The target is an alpha/beta fold hydrolase from Pseudonocardiaceae, possibly a single domain of it.

Target sequence: MAGEVMATDGVLLQVHESGRRGGPTVVCVHGYPDDHTAWGGVAAELAPRYHVVSFDVRGAGGSGQPRNRAAYRLDQLAADLTAVIDAASPDRSVHLLAHDWGAIQVWHALTGESLRAATSALRRARRREISDVRPSPQRHRAR

Starting minibinder sequence: MRRRRLRRKDPPPDLSDASPHVYEYVAEDGSEPQPIILIGANGSRRVSPASRRAAEREAVRALLR

Modelled complex:
Amino acid sequence: MAGEVMATDGVLLQVHESGRRGGPTVVCVHGYPDDHTAWGGVAAELAPRYHVVSFDVRGAGGSGQPRNRAAYRLDQLAADLTAVIDAASPDRSVHLLAHDWGAIQVWHALTGESLRAATSALRRARRREISDVRPSPQRHRAR
Amino acid sequence: MRRRRLRRKDPPPDLSDASPHVYEYVAEDGSEPQPIILIGANGSRRVSPASRRAAEREAVRALLR
């Protein structure tokens, strides 16, 4: 499904999906100055097994580009991610794959104080299935 | 925020290179663990295309296991 997702402040986000619709979902979050196309090779590799979802982060690609710098605060970016997850996988948790600035956004969404914006949809997609897991930083090639 | 207190206790991932940082999410309904994979970018320094591709291959490998 390629389409639009409306963010909490009315910004339209361009969302792209490919791969196996019945499979588990991976949401891919690009960094700066990329757009969703940065994931093209990864999406092709995952497509036989995964429902692969990417989107253009606000200010990038085909997504809305608000001029106010406050529109790019991490809490708003977490709400954007939440809206994309909710649209793409309303009933099941997702894998998250992110790089660069996208990795900072995902980390913030998972650990920040924006519980109402970031975690309500993440709670719907993830918390019904999440146990209390301690993150374990992995060095090189280790999981 | 009891289900998420690990985030407060754990240091932020070191995103200074392209190495993937893998976290595991274990669903209570018995479904397979779902990895969360963060690939770094070292702040203002660019990650080489080869390093980015290598990290992407590792991330794909983790997801296919």

All structures and binding outcomes here are computer predictions, not measurements.

## Round 1

What happens with aspartate in place of Arg4, methionine in place of Arg5 and phenylalanine in place of Leu15, all in binder loops?

Prediction: Affinity is about the same, and the starting design remains the reference, the best so far. Positions 4 and 5 make no steady contact before or after. Leu15 touches the target's Ala103, and the larger ring also reaches Ile104, Trp107 and Leu122 as the binder shifts, without evident benefit.

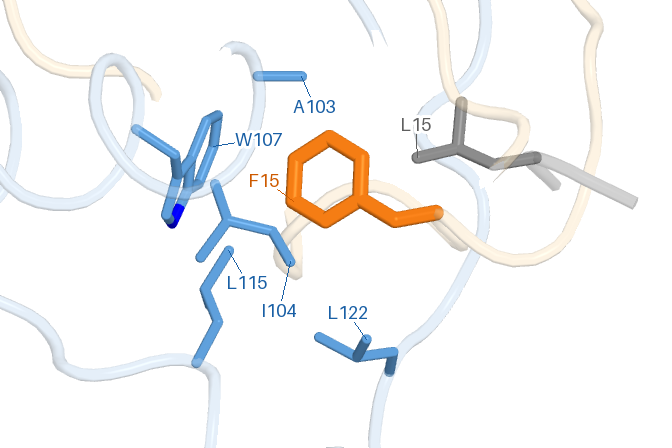
Phenylalanine in place of Leu15 near the target's Ala103, Ile104, Trp107 and Leu122, with the old side chain gray, the new one orange and target residues blue. Throughout, dashed lines are the polar contacts of just the one model drawn; only those that persist from model to model count as bonds in the text.

## Round 2

How does the binder fare with lysine in place of loop residue Leu6 and phenylalanine in place of Tyr23, in its first strand?

Prediction: There is no clear gain or loss. Neither original residue holds a steady contact, nor does Lys6. Phe23 settles against the target's Trp107 and Arg127 in a shifted pose, but the reference stands.

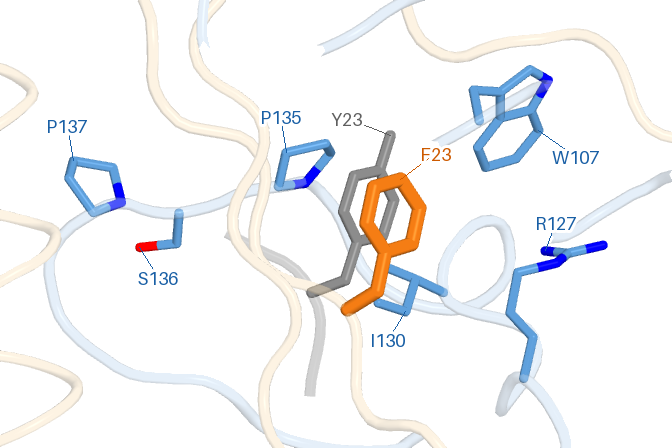
Phenylalanine in place of Tyr23, beside the target's Trp107 and Arg127.

## Round 3

Does isoleucine in place of Val26, in a binder loop, make a difference?

Prediction: Affinity holds level, and the mutation is dropped. The pose moves, but neither side chain engages the target, so the extra carbon probably has nothing to bury itself against.

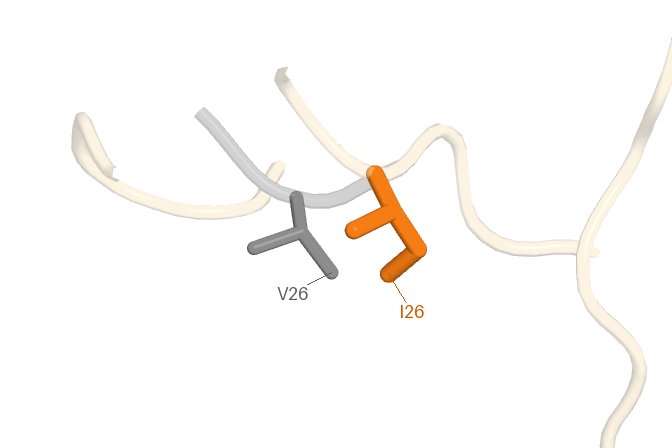
Isoleucine in place of Val26, with the old binder overlaid on the new pose and no target residue close enough to draw.

## Round 4

What follows from asparagine in place of Leu38, in the binder's second strand?

Prediction: The variant binds more weakly and is discarded. Leu38 rests on the target's Ala103 and Val106, while the asparagine variant cannot be placed reliably. A polar amide is probably costly to bury against these nonpolar side chains, which offer it no hydrogen bonds.

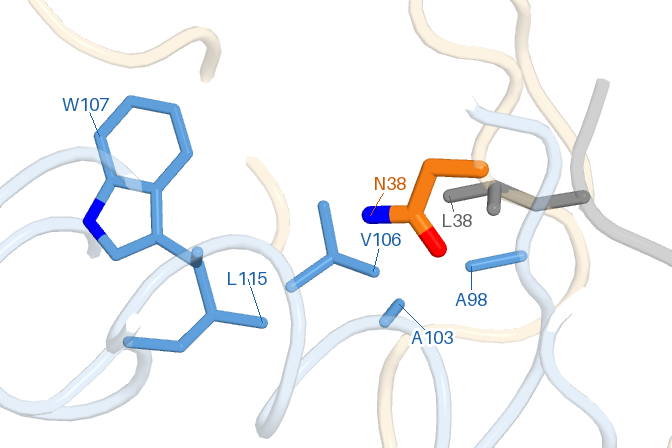
Asparagine in place of Leu38, near the target's Ala103, Val106 and Trp107.

## Round 5

What about tyrosine in place of loop residue Ala27, with serine in place of Glu58 in the binder's helix?

Prediction: Affinity is essentially unchanged, as is the reference. Tyr27 reaches the target's Ser93, where alanine had no lasting contact, though a small polar residue likely offers a ring little. Position 58 stays clear of the target.

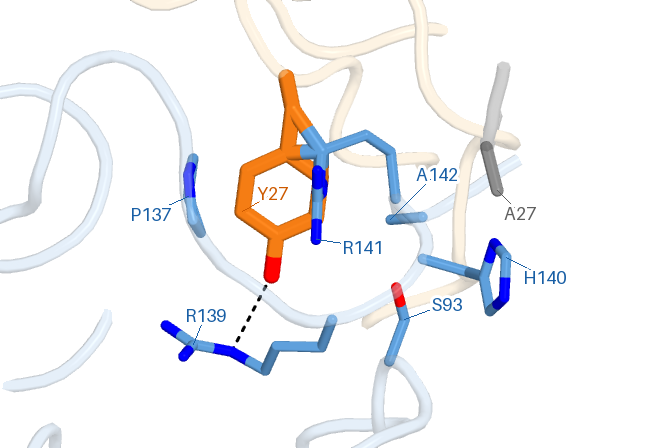
Tyrosine in place of Ala27 near the target's Ser93, with the old binder overlaid on the new pose.

## Round 6

What comes of leucine in place of Ala27, plus proline in place of Gln34 and leucine in place of Ile36 in the second strand?

Prediction: The combination is about neutral and is not kept. Leu27 finds no steady partner. Proline gives up glutamine's hydrogen bond to the target's Ser93 but lies along Ser93, Val94 and His95. Position 36 keeps the target's Leu110 and adds Leu96, while the binder's Leu15 leaves Ala103. These changes may offset one another.

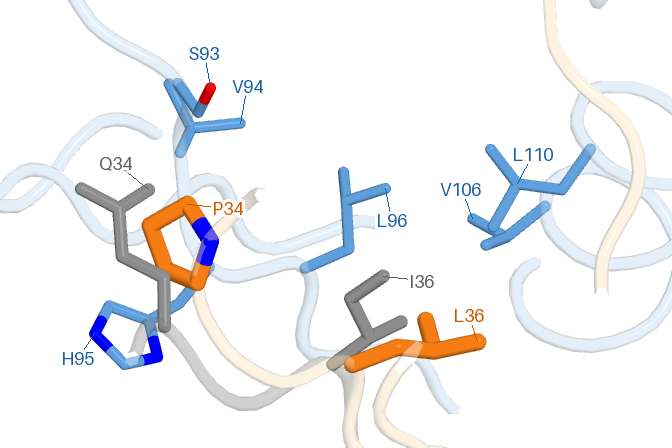
Proline in place of Gln34 and leucine in place of Ile36 by the target's Ser93 to Leu96 and Leu110, with the old binder overlaid on the new pose.

## Round 7

And what does glutamate in place of Gln34 do alone?

Prediction: Affinity stays much the same, so the reference keeps glutamine. Glutamate preserves the hydrogen bond to the target's Ser93, though it no longer nestles against it. A serine hydroxyl can pair with either side chain, which may explain the tolerance.

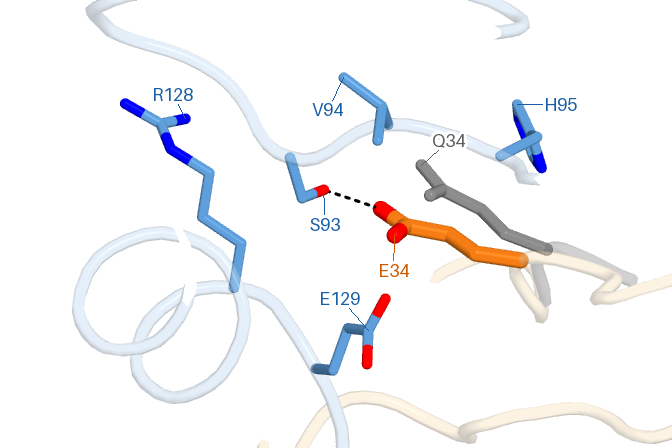
Glutamate in place of Gln34, beside the target's Ser93, Val94 and His95.

## Round 8

How does the binder respond to aspartate in place of Lys9, glutamate in place of Val26 and alanine in place of Arg65, all in loops?

Prediction: Affinity rises, and all three mutations enter the reference. Positions 9 and 26 still lack steady contacts, and position 65 only grazes the target's Arg49 either way. In the shifted pose, the binder's Ile39 gains contact with the target's Leu97. A less positive binder may suit this arginine-rich target, but the mutated residues' contacts do not explain the gain.

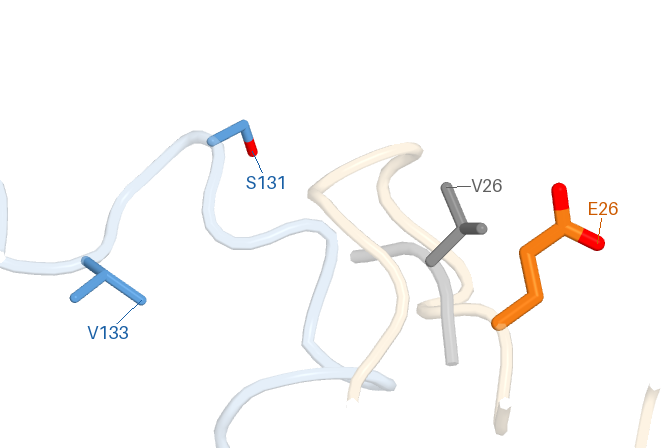
Glutamate in place of Val26, near the target's Ser131 and Val133.

## Round 9

Does lysine in place of Arg7, near the binder's N-terminus, matter?

Prediction: No real change appears, and arginine stays. It only brushes the target's Thr111, and lysine keeps the charge without any steady contact, so little seems to be at stake.

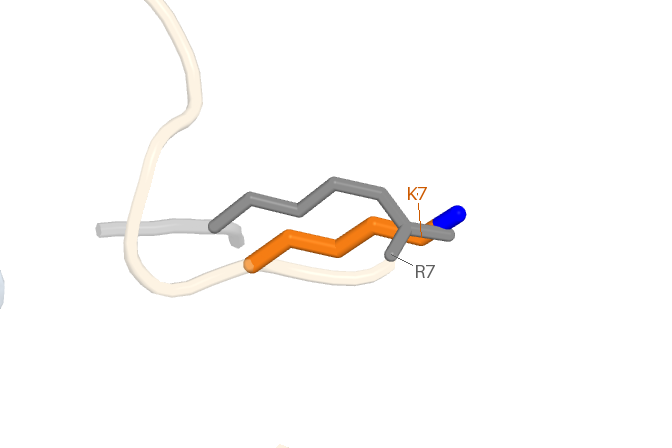
Lysine in place of Arg7, with no target residue close enough to draw.

## Round 10

What happens when the binder's helix takes tyrosine in place of Arg52, serine in place of Ala59 and tryptophan in place of Leu63?

Prediction: Affinity falls sharply, and the reference is retained. There, Arg52 forms a salt bridge with the target's Asp34 and leans on His99, Ala59 grazes Leu97, and Leu63 fits among Val26, Leu46, Tyr50 and His95. The variant finds no dependable pose. Tyrosine cannot form that salt bridge and tryptophan may crowd the pocket, but the mutations' effects cannot be separated.

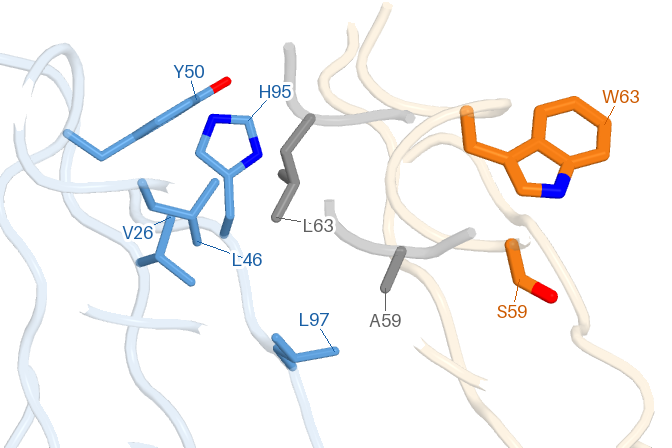
Tryptophan in place of Leu63 and serine in place of Ala59 near the target's Val26, Leu46, Tyr50, His95 and Leu97, with the variant overlaid on the earlier pose.

## Round 11

What is the effect of valine in place of Ile36, in the second strand, and leucine in place of loop residue Asn42?

Prediction: The pair is computed to be favorable and joins the reference. Valine keeps isoleucine's contacts with the target's Leu96 and Leu110. Leu42 lies against the target's Asp100 and Ile104, where asparagine had no steady hold. As the pose shifts, a few contacts lapse, but the binder's Tyr25 reaches Leu96 and Leu110, and its Pro35 pairs backbones with Leu96. Added nonpolar burial and strand pairing may both help, though neither mutation is tested alone.

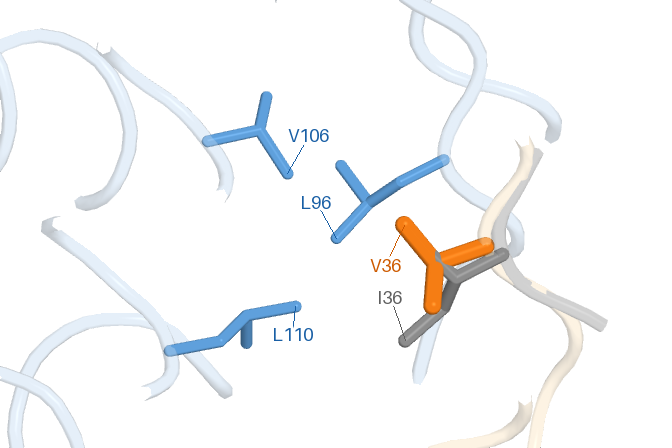
Valine in place of Ile36, beside the target's Leu96, Val106 and Leu110.

## Round 12

How do threonine in place of Gln34, valine in place of Ile37 and, in the helix, phenylalanine in place of Leu64 fare together?

Prediction: Affinity decreases, and none is kept. Threonine trades a hydrogen bond to the target's His95 for one to the Val94 backbone. Val37 preserves the strand pairing and contact with the target's Leu97. Phe64 still meets the target's Leu46, Arg49 and Tyr50 but loses the backbone hydrogen bond to Arg49, and the binder's Val60 leaves Val42. The ring may unseat the helix, although the other mutations could contribute.

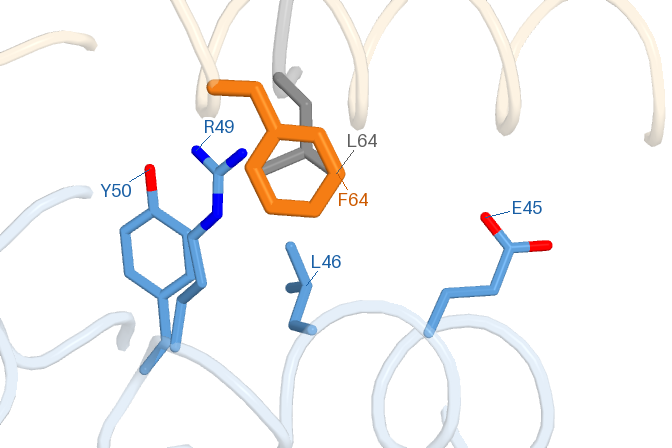
Phenylalanine in place of Leu64, by the target's Glu45, Leu46, Arg49 and Tyr50.

## Round 13

What does arginine in place of Pro35 do to the second strand?

Prediction: Binding is comparable, and proline stays. Both residues touch the target's His95 and pair with the Leu96 backbone. Arginine adds a backbone hydrogen bond to His95, but the binder's Tyr25 slips off Leu96 and Leu110, perhaps canceling any benefit.

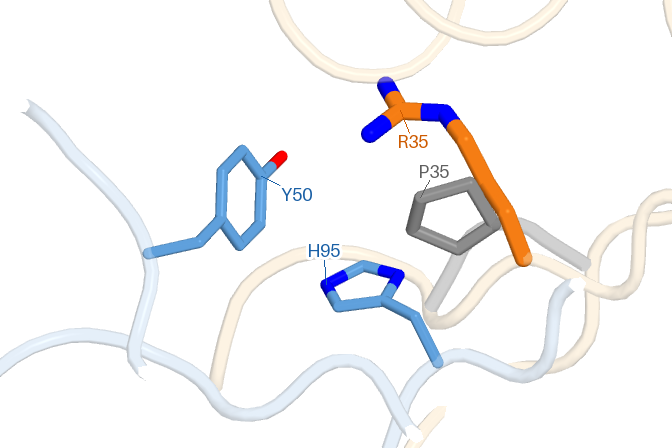
Arginine in place of Pro35 near the target's Tyr50 and His95, with the old binder overlaid on the new pose.

## Round 14

What results from glycine in place of Ala27 and methionine in place of Leu64?

Prediction: Affinity holds steady, leaving the reference as it is. Position 27 remains marginal, skimming the target's Ser93. Methionine reproduces leucine's contacts with the target's Leu46, Arg49 and Tyr50, including the backbone hydrogen bond, so a flexible nonpolar chain appears to fit.

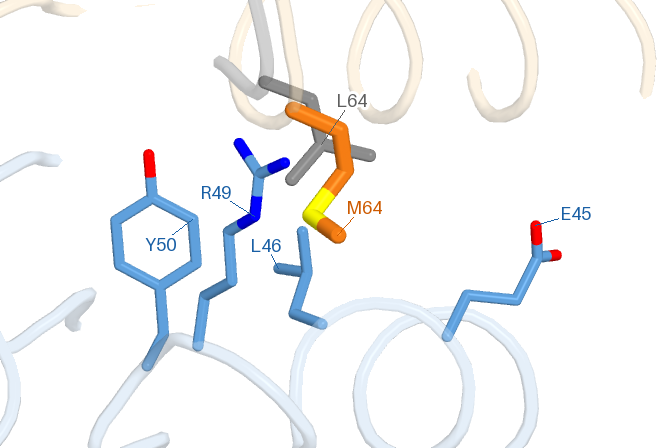
Methionine in place of Leu64, by the target's Glu45, Leu46, Arg49 and Tyr50.

## Round 15

What happens with tyrosine in place of Leu6 and methionine in place of Leu15?

Prediction: This is a large loss, and both are rejected. In the current reference Leu6 lies across the target's Trp107, Leu110 and Thr111, whereas tyrosine keeps only Trp107. Met15 retains the target's Ala103 and adds Ile104, while the binder's Tyr25 leaves Leu96. Poorer packing at position 6 is a plausible but unproven cause. Lysine was tolerated there in round 2, when that position had no steady contact to lose.

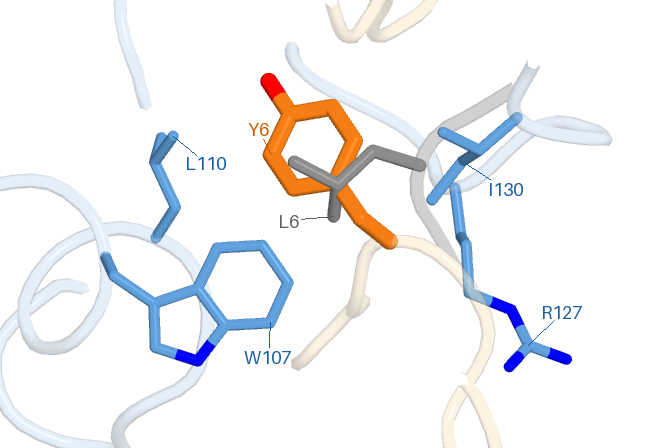
Tyrosine in place of Leu6 near the target's Trp107 and Leu110, with the old binder overlaid on the new pose.

## Round 16

What does lysine in place of Glu28, in a binder loop, bring?

Prediction: The variant binds more tightly and becomes the reference. Glutamate only skims the target's Ala121, Leu122 and Ala125, while lysine forms a salt bridge with Asp86. As the sole mutation, it earns the credit, probably by placing a positive charge within reach of that acid.

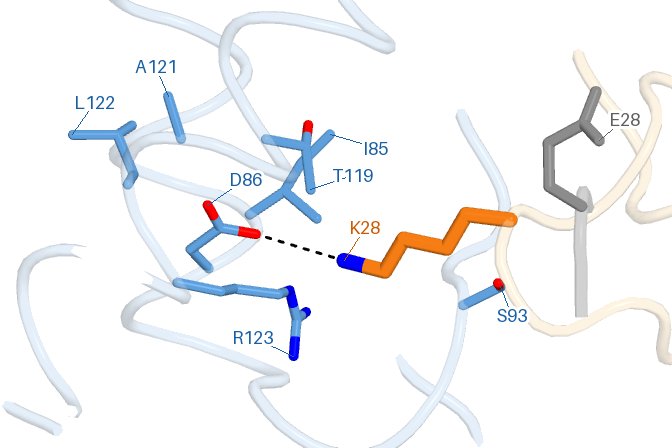
Lysine in place of Glu28, near the target's Asp86, Ala121 and Leu122.

## What the predictions favor

The best design carries Asp9, Glu26, Lys28, Val36, Leu42 and Ala65, and is predicted to bind far more tightly than the start, with a confidently modeled interface.

Final sequence: MRRRRLRRDDPPPDLSDASPHVYEYEAKDGSEPQPVILIGALGSRRVSPASRRAAEREAVRALLA

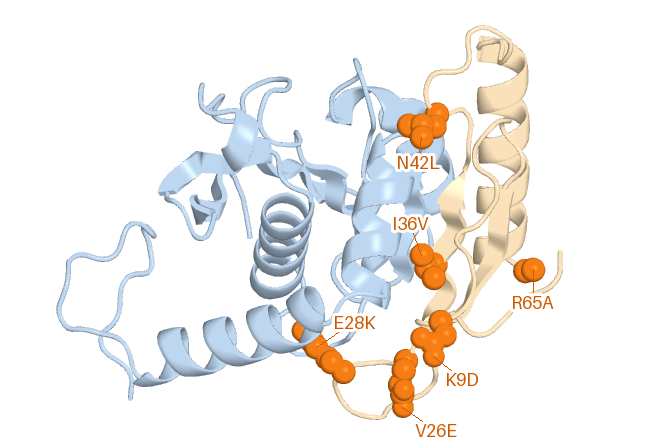
The final complex, with the target pale blue, the binder pale orange and side chains that differ from the start as orange spheres.

The predictions favor a binder strand whose positions 35, 37 and 39 pair with the target's backbone from Leu96 to Asp100. Around it, aliphatic side chains at binder positions 6, 36, 38 and 42, together with Tyr25, cover the target's Leu96, Ala103, Ile104, Val106, Trp107 and Leu110. The binder's helix sets Val60, Leu63 and Leu64 against the target's Val42, Leu46 and Tyr50, with methionine also acceptable at 64. Positive charge belongs where it has a partner: binder Lys28 at the target's Asp86, and binder Arg52 at Asp34.

Binder positions 27, 34 and 35 tolerate some variety, and extra contacts alone do not ensure a predicted gain. The clearest thing to avoid is a polar residue such as asparagine at 38. Aromatic rings at 6, 52, 63 and 64 also warrant caution, though each appears only alongside other mutations.